Fitting a nanobody to phosphoribosyl-ATP pyrophosphatase

How does a protein grip a surface crowded with charges of both signs? This site on phosphoribosyl-ATP pyrophosphatase from Metallosphaera sedula mixes acidic, basic and aromatic side chains across helices and a loop. Water already solvates the charged groups well, so a binder must repay the cost of displacing it.

The target sequence is: MTDVLEELSGIIAQRLREMPEGSYTASLAKKGKGYVARKVGEEAVEVVVASLSEGRERVVSETADLIYHLLVLLAMEGISLDEVRDELRRRMK

Our starting binder, a nanobody of 115 residues, is: QLQLVESGGGLVQAGGSMRLSCAASRNIHLNLMGWHRQAPGKQRELVAHIDKYDADYADSVKGRFTISRDNTKNTVYLQMNSLKVEDTAVYYCAADTIFSKYLYWGQGTQVTVSS

Predicted complex (target, then binder):
Amino acid sequence: MTDVLEELSGIIAQRLREMPEGSYTASLAKKGKGYVARKVGEEAVEVVVASLSEGRERVVSETADLIYHLLVLLAMEGISLDEVRDELRRRMK
Amino acid sequence: QLQLVESGGGLVQAGGSMRLSCAASRNIHLNLMGWHRQAPGKQRELVAHIDKYDADYADSVKGRFTISRDNTKNTVYLQMNSLKVEDTAVYYCAADTIFSKYLYWGQGTQVTVSS
């Protein structure tokens, strides 16, 4: 079974490498790391709002948006998802 | 499968206005939606795009064009005012669902601005 987060990270990496016309991921890269970092913050607030005042479907949707922007930020930093997994596993000991 | 159908193109006098529509075959509220154009002999260029937060415009159309969306109708609009002969092009609607490896494009609609 393919991990969807690994699959998405692969798509993001390809978009950052190829920079195709019409790509949202490519447009984020053109706007820069600071812009993407702000989007991560904005999506985190949207998850909070959805949890407190909207509902399950909105929480799932906003969480997916947050995860996506986090993965873009990591890719732009050159950090693999495995580095994050390794850190989490270390803390679970 | 996302399908995009543009409408609203045609012939217009310079200084006039025109509104393009792009109907999507399913919900687009989480998508980056955009308009691109290709004039004869030129490369296709971004005109405007819109996500759930922001709209952004090419410098050549700022102040004259407005992109908007109606998520209840799954439709994106491009309002074009103060049209110039150099705005003549085929206008394409585009969508990035951000979770698929595919980018989606419409078939295009011709806009011709006569002097």

All structures and binding changes here are computational predictions, not experimental observations. Residues are numbered sequentially along each chain, without an antibody numbering scheme, and CDR1, CDR2 and CDR3 are the nanobody's variable loops.

Does a design with Leu30 to Pro retain, exceed or fall short of the binding of the start? Prediction: it exceeds it. The starting nanobody cannot be placed reliably on the target, whereas this one can. Yet Pro30, in CDR1, makes no lasting contact with the target, so its effect may be indirect, through the shape of the loop. Pro30 is carried forward.

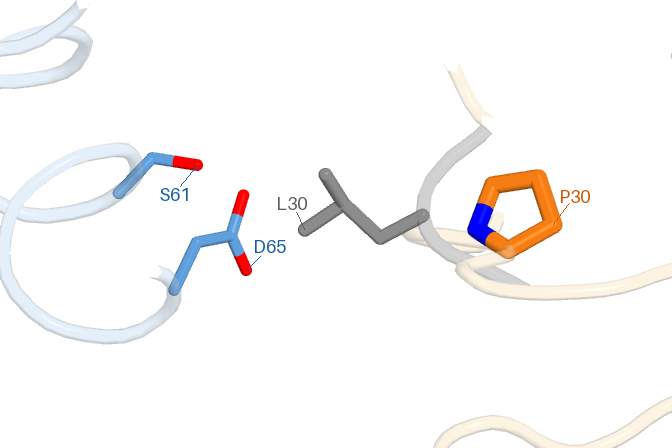
Leu30 to Pro near target Ser61 and Asp65, with the old side chain gray, the new one orange and target residues blue. Dashes in these pictures mark polar contacts in a single prediction; a bond that most other predictions lack is treated as absent in the text.

In which direction does Asp96 to Ser shift affinity? Prediction: downward; affinity likely drops. In CDR3, Asp96 forms a salt bridge with target Arg15 and lies against target Tyr24, hydrogen bonding to its backbone. Serine is shorter and uncharged, and with it no dependable binding pose emerges, suggesting that the carboxylate anchors the loop. Asp96 stays.

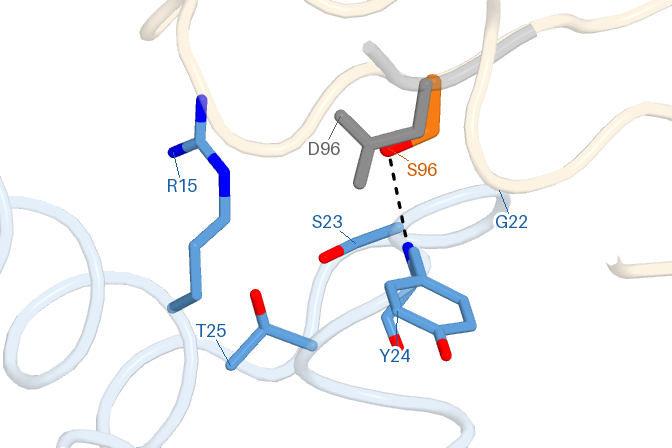
Asp96 to Ser, with target Arg15, Gly22, Ser23, Tyr24 and Thr25.

Is the Asp54 to Trp design a stronger binder? Prediction: no, it is weaker. Asp54, in CDR2, hydrogen bonds to target Tyr35 and pairs with target Lys39. Tryptophan offers bulk but no charge for that lysine, which may be why the pose becomes uncertain. We keep Asp54.

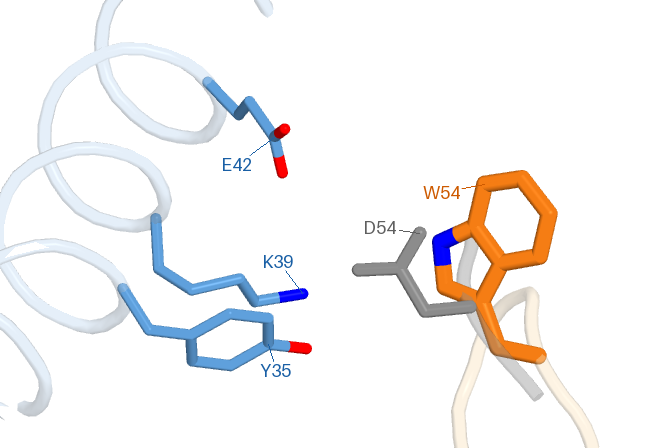
Asp54 to Trp, with target Tyr35, Lys39 and Glu42.

Can Leu32 to Tyr be regarded as beneficial for engaging the target? Prediction: yes, it is beneficial. Leucine at this CDR1 position meets only target Tyr24, while tyrosine also covers Gly22, Ser23 and Ser27. A broad ring plausibly fits well against these small residues, where the target's loop runs into a helix. Tyr32 joins Pro30 in the best design so far.

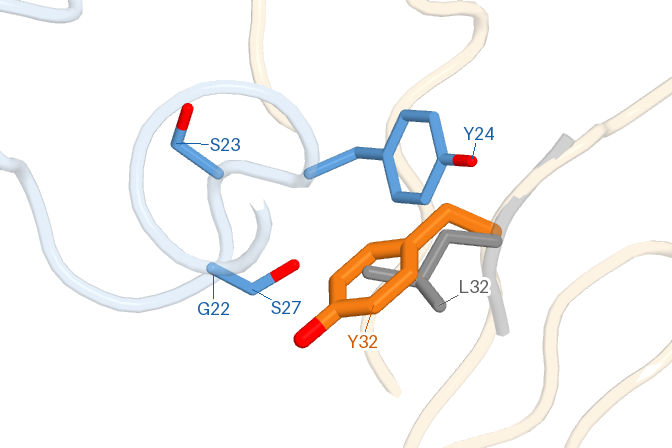
Leu32 to Tyr, with target Gly22, Ser23, Tyr24 and Ser27.

Does Asp51 to Ala, together with Lys52 to Arg, retain, exceed or fall short of the binding of the best design so far? Prediction: it falls short. In CDR2, Asp51 rests on target Tyr24 and pairs with target Lys39, but alanine only grazes the tyrosine. Arginine preserves the lysine's salt bridges to target Glu43, Glu62 and Asp65, along with its uneasy closeness to target Arg58. Binder Tyr32 also loses target Ser23. The visible change is larger at position 51, but we cannot assign the cost to either mutation. Neither is kept.

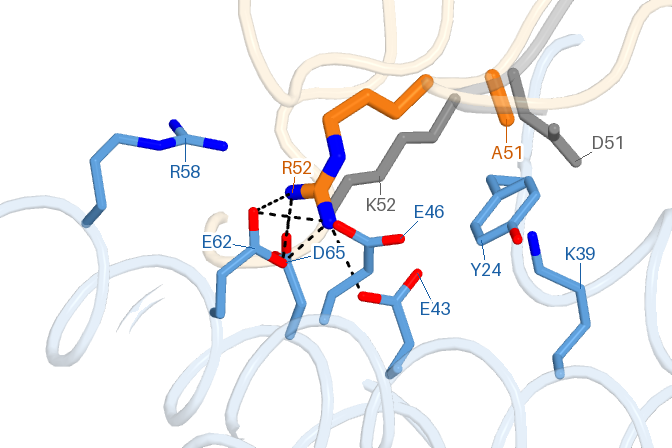
Asp51 to Ala and Lys52 to Arg, with target residues including Tyr24, Lys39, Glu43, Arg58, Glu62 and Asp65.

Which way does Tyr32 to Ser move affinity? Prediction: downward. Serine still reaches target Tyr24 but gives up Gly22, Ser23 and Ser27. Elsewhere, binder His49 loses its hydrogen bond to target Lys31, while binder Lys101 gains contact with target Ile11. A hydroxyl alone apparently cannot replace the ring, and Tyr32 remains.

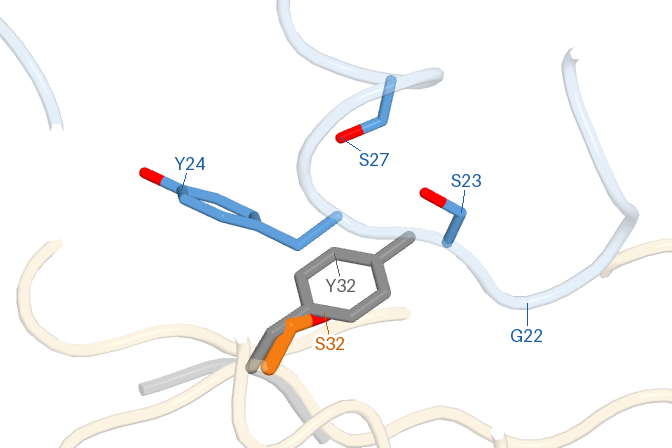
Tyr32 to Ser, with target Gly22, Ser23, Tyr24 and Ser27.

Is a design combining Tyr32 to Ser with Asp54 to Leu a stronger binder? Prediction: no, it is far weaker than the best design so far. Ser32 again meets only target Tyr24. Leu54 brushes target Tyr35 without the hydrogen bond or the salt bridge to Lys39, though it removes a negative charge near target Glu42. Among other shifts, binder Tyr53 moves its hydrogen bond from target Glu46 to Glu43. Since Ser32 alone costs less, the extra loss points to Leu54. Both are set aside.

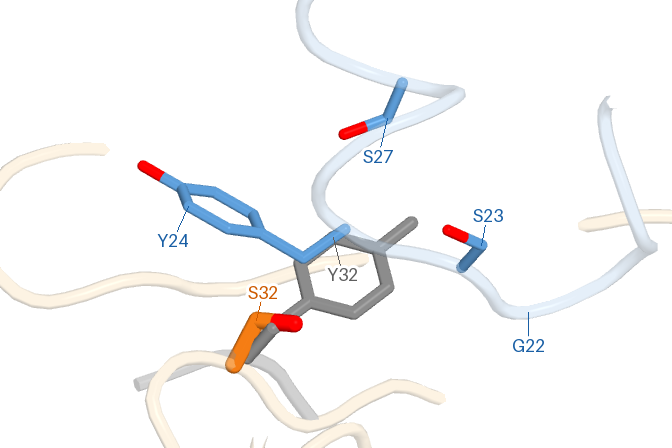
Tyr32 to Ser in the double mutant, with target Gly22, Ser23, Tyr24 and Ser27.

Does Leu103 to Pro benefit engagement of the target? Prediction: no, it makes little difference. In CDR3, Leu103 lies against target Arg15, Pro20, Gly22 and Ser23. Proline holds only Gly22 and Ser23, and binder Lys101 loses its backbone hydrogen bond to target Arg15. Gains elsewhere may compensate, including a hydrogen bond from binder Asp51 to target Tyr35. We continue with Leu103.

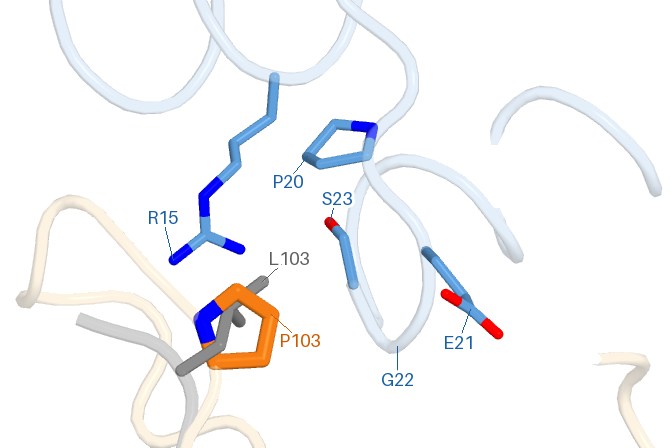
Leu103 to Pro, with target Arg15 and Pro20 through Ser23.

Does Asp51 to Ser retain, exceed or fall short of the binding we have? Prediction: it roughly retains it. Serine loses the salt bridge to target Lys39 and scarcely reaches Tyr24. Meanwhile, binder Tyr53 shifts from target Glu46 toward Lys39 and Glu43, perhaps making up the difference. The salt bridge thus seems dispensable in this setting, but with no gain, Asp51 stays.

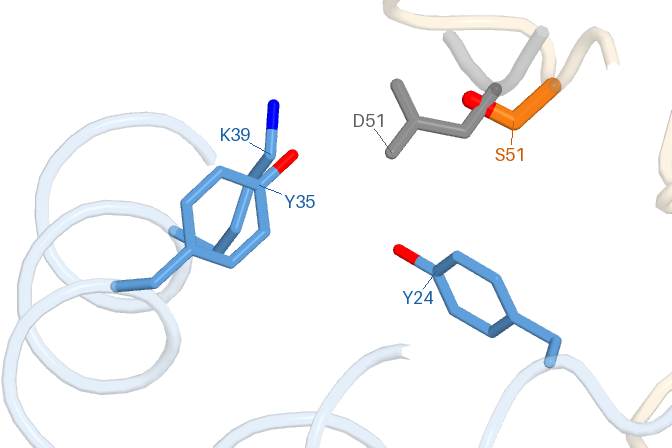
Asp51 to Ser, with target Tyr24, Tyr35 and Lys39.

In which direction do Asn31 to Pro and Tyr53 to Arg together shift affinity? Prediction: upward; affinity likely rises. In CDR2, Tyr53 sits against target Glu42 and Glu46, hydrogen bonding to the latter, whereas arginine forms salt bridges with both. In CDR1, Pro31 gives up asparagine's faint contact with target Asp65, while neighboring Pro30 settles against target Tyr24, Tyr68 and His69. Charge matching and loop reshaping could each contribute, and this design cannot separate them. Both mutations are carried forward.

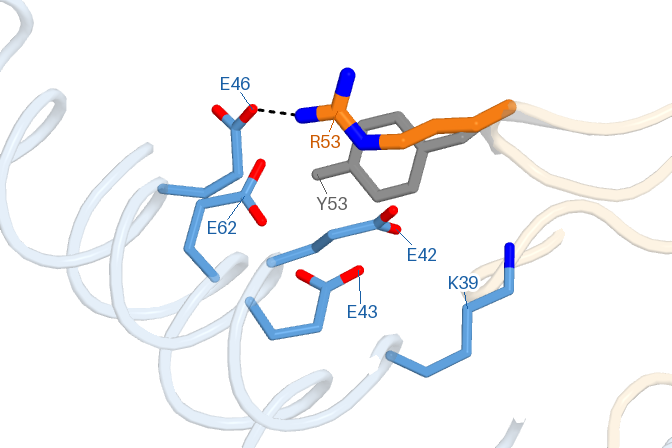
Tyr53 to Arg, with target Lys39, Glu42, Glu43, Glu46 and Glu62.

Is the Tyr102 to Asn design a stronger binder? Prediction: no, it binds about as well. Either side chain at this CDR3 position only skims target Arg15, so the ring probably contributes little. Binder Pro30 and Tyr32 lose some packing without evident cost. Tyr102 is left in place.

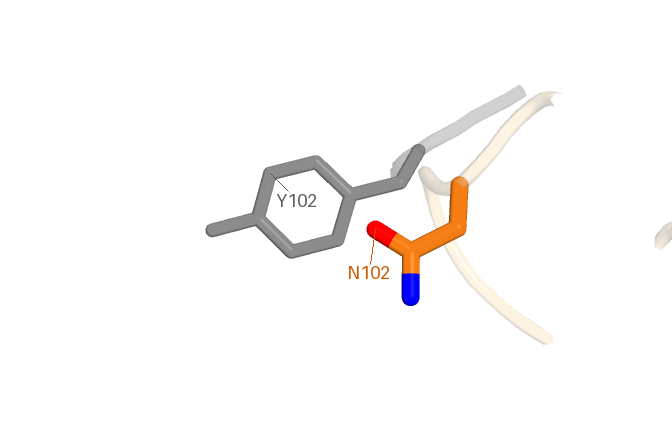
Tyr102 to Asn, with no target residue close enough to be drawn.

Can Tyr32 to Leu be regarded as beneficial? Prediction: no, it is detrimental. Leucine keeps target Tyr24 but loses Ser27, and binder Pro30 comes away from target Tyr24, Tyr68 and His69. Binder Lys52 also ends up near the like charge of target Arg58. The ring's broader reach appears useful in this background too, so Tyr32 stays.

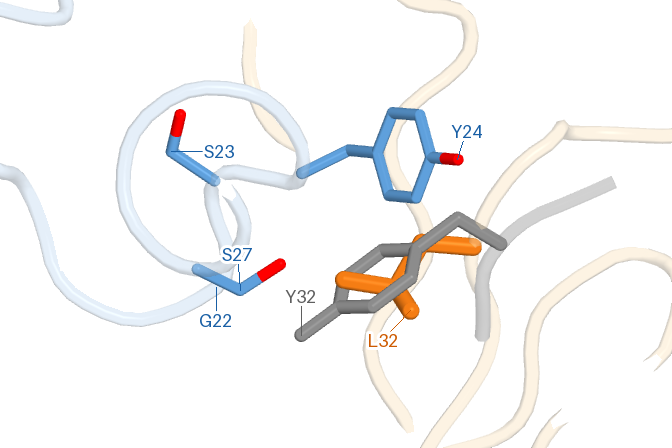
Tyr32 to Leu, with target Gly22, Ser23, Tyr24 and Ser27.

Does Asp51 to Gly retain, exceed or fall short of the binding of the best design so far? Prediction: it falls short. Here Asp51 touches target Tyr24, hydrogen bonds to Tyr35 and pairs with Lys39. Glycine sustains none of this, and binder Pro30 loses its packing too. Because serine is tolerated in an earlier background, charge is unlikely to be the whole explanation; glycine may also loosen the loop. We keep Asp51.

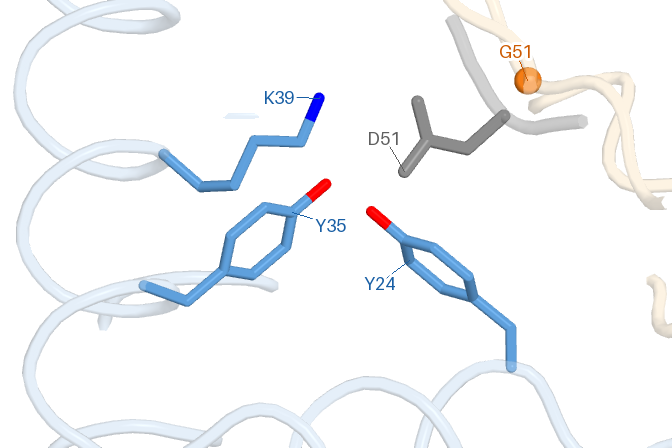
Asp51 to Gly, with target Tyr24, Tyr35 and Lys39.

Which way does affinity move with Pro30 to Leu plus His49 to Lys? Prediction: downward. Leucine fails to hold proline's contacts with target Tyr24, Tyr68 and His69. In CDR2, His49 hydrogen bonds to target Lys31, whereas lysine, whose charged amine cannot accept such a bond, rests against target Ser27. Either mutation could be responsible, and neither is adopted.

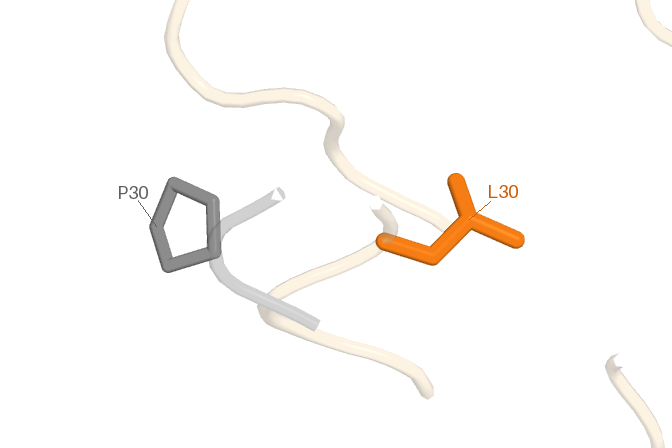
Pro30 to Leu, with the old binder laid onto the new pose and no target residue near enough to draw.

Do Asp54 to Met and Ile98 to Phe make a stronger binder? Prediction: no, a weaker one. Methionine forfeits aspartate's hydrogen bond to target Tyr35 and its salt bridges to Arg38 and Lys39. In CDR3, phenylalanine meets target Tyr24 and Tyr68 just as isoleucine does, but binder Pro30 loses its contacts there. The result fits a preference for aspartate at position 54, although crowding by Phe98 remains possible. Both mutations are dropped.

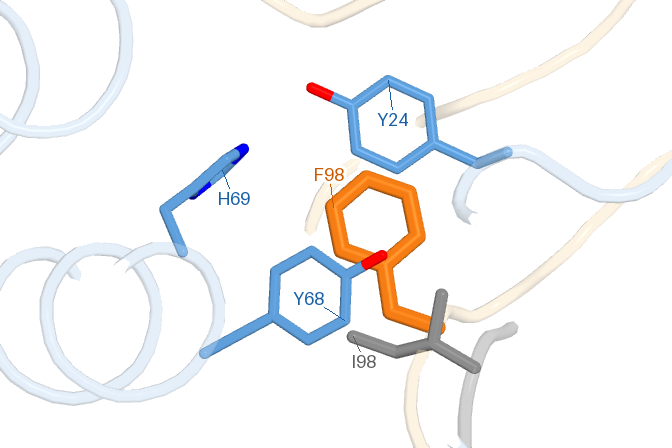
Ile98 to Phe, with target Tyr24, Tyr68 and His69.

Is Leu103 to Asp beneficial for engaging the target? Prediction: no, it is detrimental. Leucine's packing against target Arg15, Pro20, Gly22 and Ser23 dwindles to glancing contact. Aspartate forms no salt bridge with Arg15 and brings a negative charge toward target Glu21, so this patch seems better served by a nonpolar side chain. Leu103 remains.

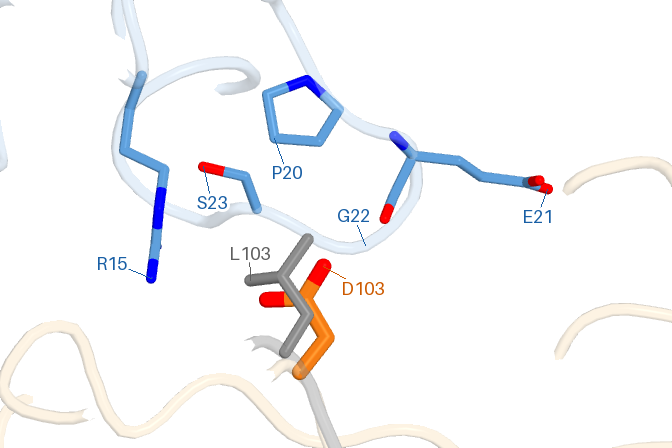
Leu103 to Asp, with target Arg15 and Pro20 through Ser23.

Does Pro30 to Asn retain, exceed or fall short of the binding we have? Prediction: it exceeds it. Asparagine gives up proline's packing against target Tyr24, Tyr68 and His69 and finds no stable partner, so its own contacts do not explain the gain. Elsewhere, binder His29 gains a hydrogen bond to target Ser61, Tyr32 reaches target Gly22, and Arg53 adds a salt bridge to target Glu43, while binder Asp51 and Asp96 shed some contacts. Position 30 may act through the seating of the loops. Asn30 is carried forward.

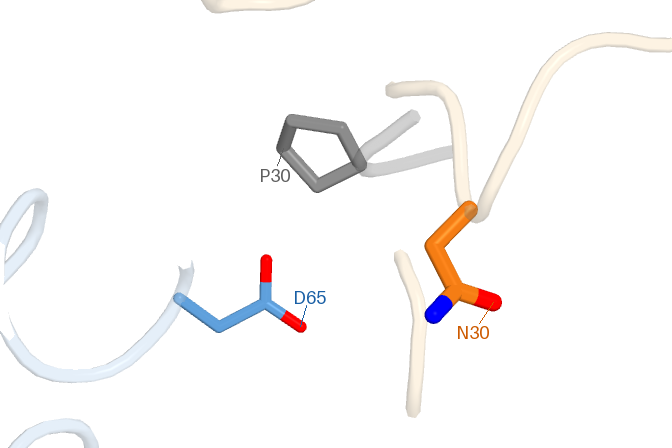
Pro30 to Asn near target Asp65, with the old binder laid onto the new pose.

In which direction does Leu103 to Ala shift affinity? Prediction: downward; affinity likely drops. Leucine here spans target Arg15, Pro20 and Ser23, while alanine reaches only Gly22. Binder His36 also loses its hold on target Glu21, and Arg53 its bridge to target Glu43. Given that proline is tolerated earlier, a methyl group probably offers too little nonpolar surface. We keep Leu103.

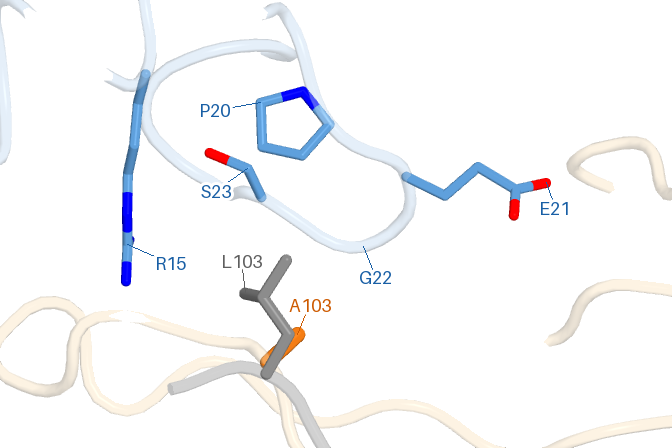
Leu103 to Ala, with target Arg15 and Pro20 through Ser23.

The best design overall carries Leu30 to Asn, Asn31 to Pro, Leu32 to Tyr and Tyr53 to Arg. It is predicted to bind far better than the start, with moderate confidence in the modelled interface.

Its sequence is: QLQLVESGGGLVQAGGSMRLSCAASRNIHNPYMGWHRQAPGKQRELVAHIDKRDADYADSVKGRFTISRDNTKNTVYLQMNSLKVEDTAVYYCAADTIFSKYLYWGQGTQVTVSS

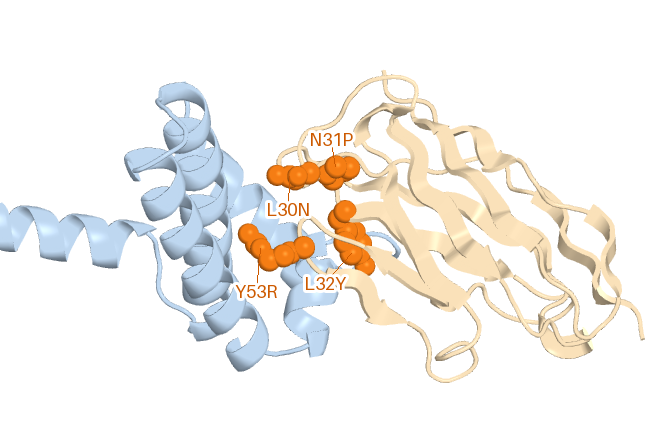
The whole final complex, with the target pale blue, the binder pale orange and side chains that differ from the start as orange spheres.

So what does this target want from a binder? The predictions favor charges matched patch by patch. In CDR2, basic Lys52 and Arg53 face the target's Glu42, Glu43, Glu46, Glu62 and Asp65, while acidic Asp54 engages target Tyr35 and Lys39. In CDR3, Asp96 holds target Arg15 and the backbone of Tyr24. Binder Asp56 pairs with target Lys31, and framework His36, Arg44 and Trp105 surround target Glu21, though no mutation tests these.

Alongside the charges, the predictions favor an aromatic ring at binder position 32, spanning target Gly22 to Ser27, and a nonpolar side chain larger than alanine at 103, against the target's loop. Hydrophobic Ile98 and Phe99 of the binder together cover target Leu8, Tyr24 and Tyr68. At binder position 30, asparagine is preferred to proline, and proline to leucine, apparently for indirect reasons. Position 102 tolerates asparagine, and 51 tolerates serine. The predictions argue against removing the carboxylate at 96, putting hydrophobic residues at 54, shrinking 32, placing glycine at 51, or making 103 tiny or acidic.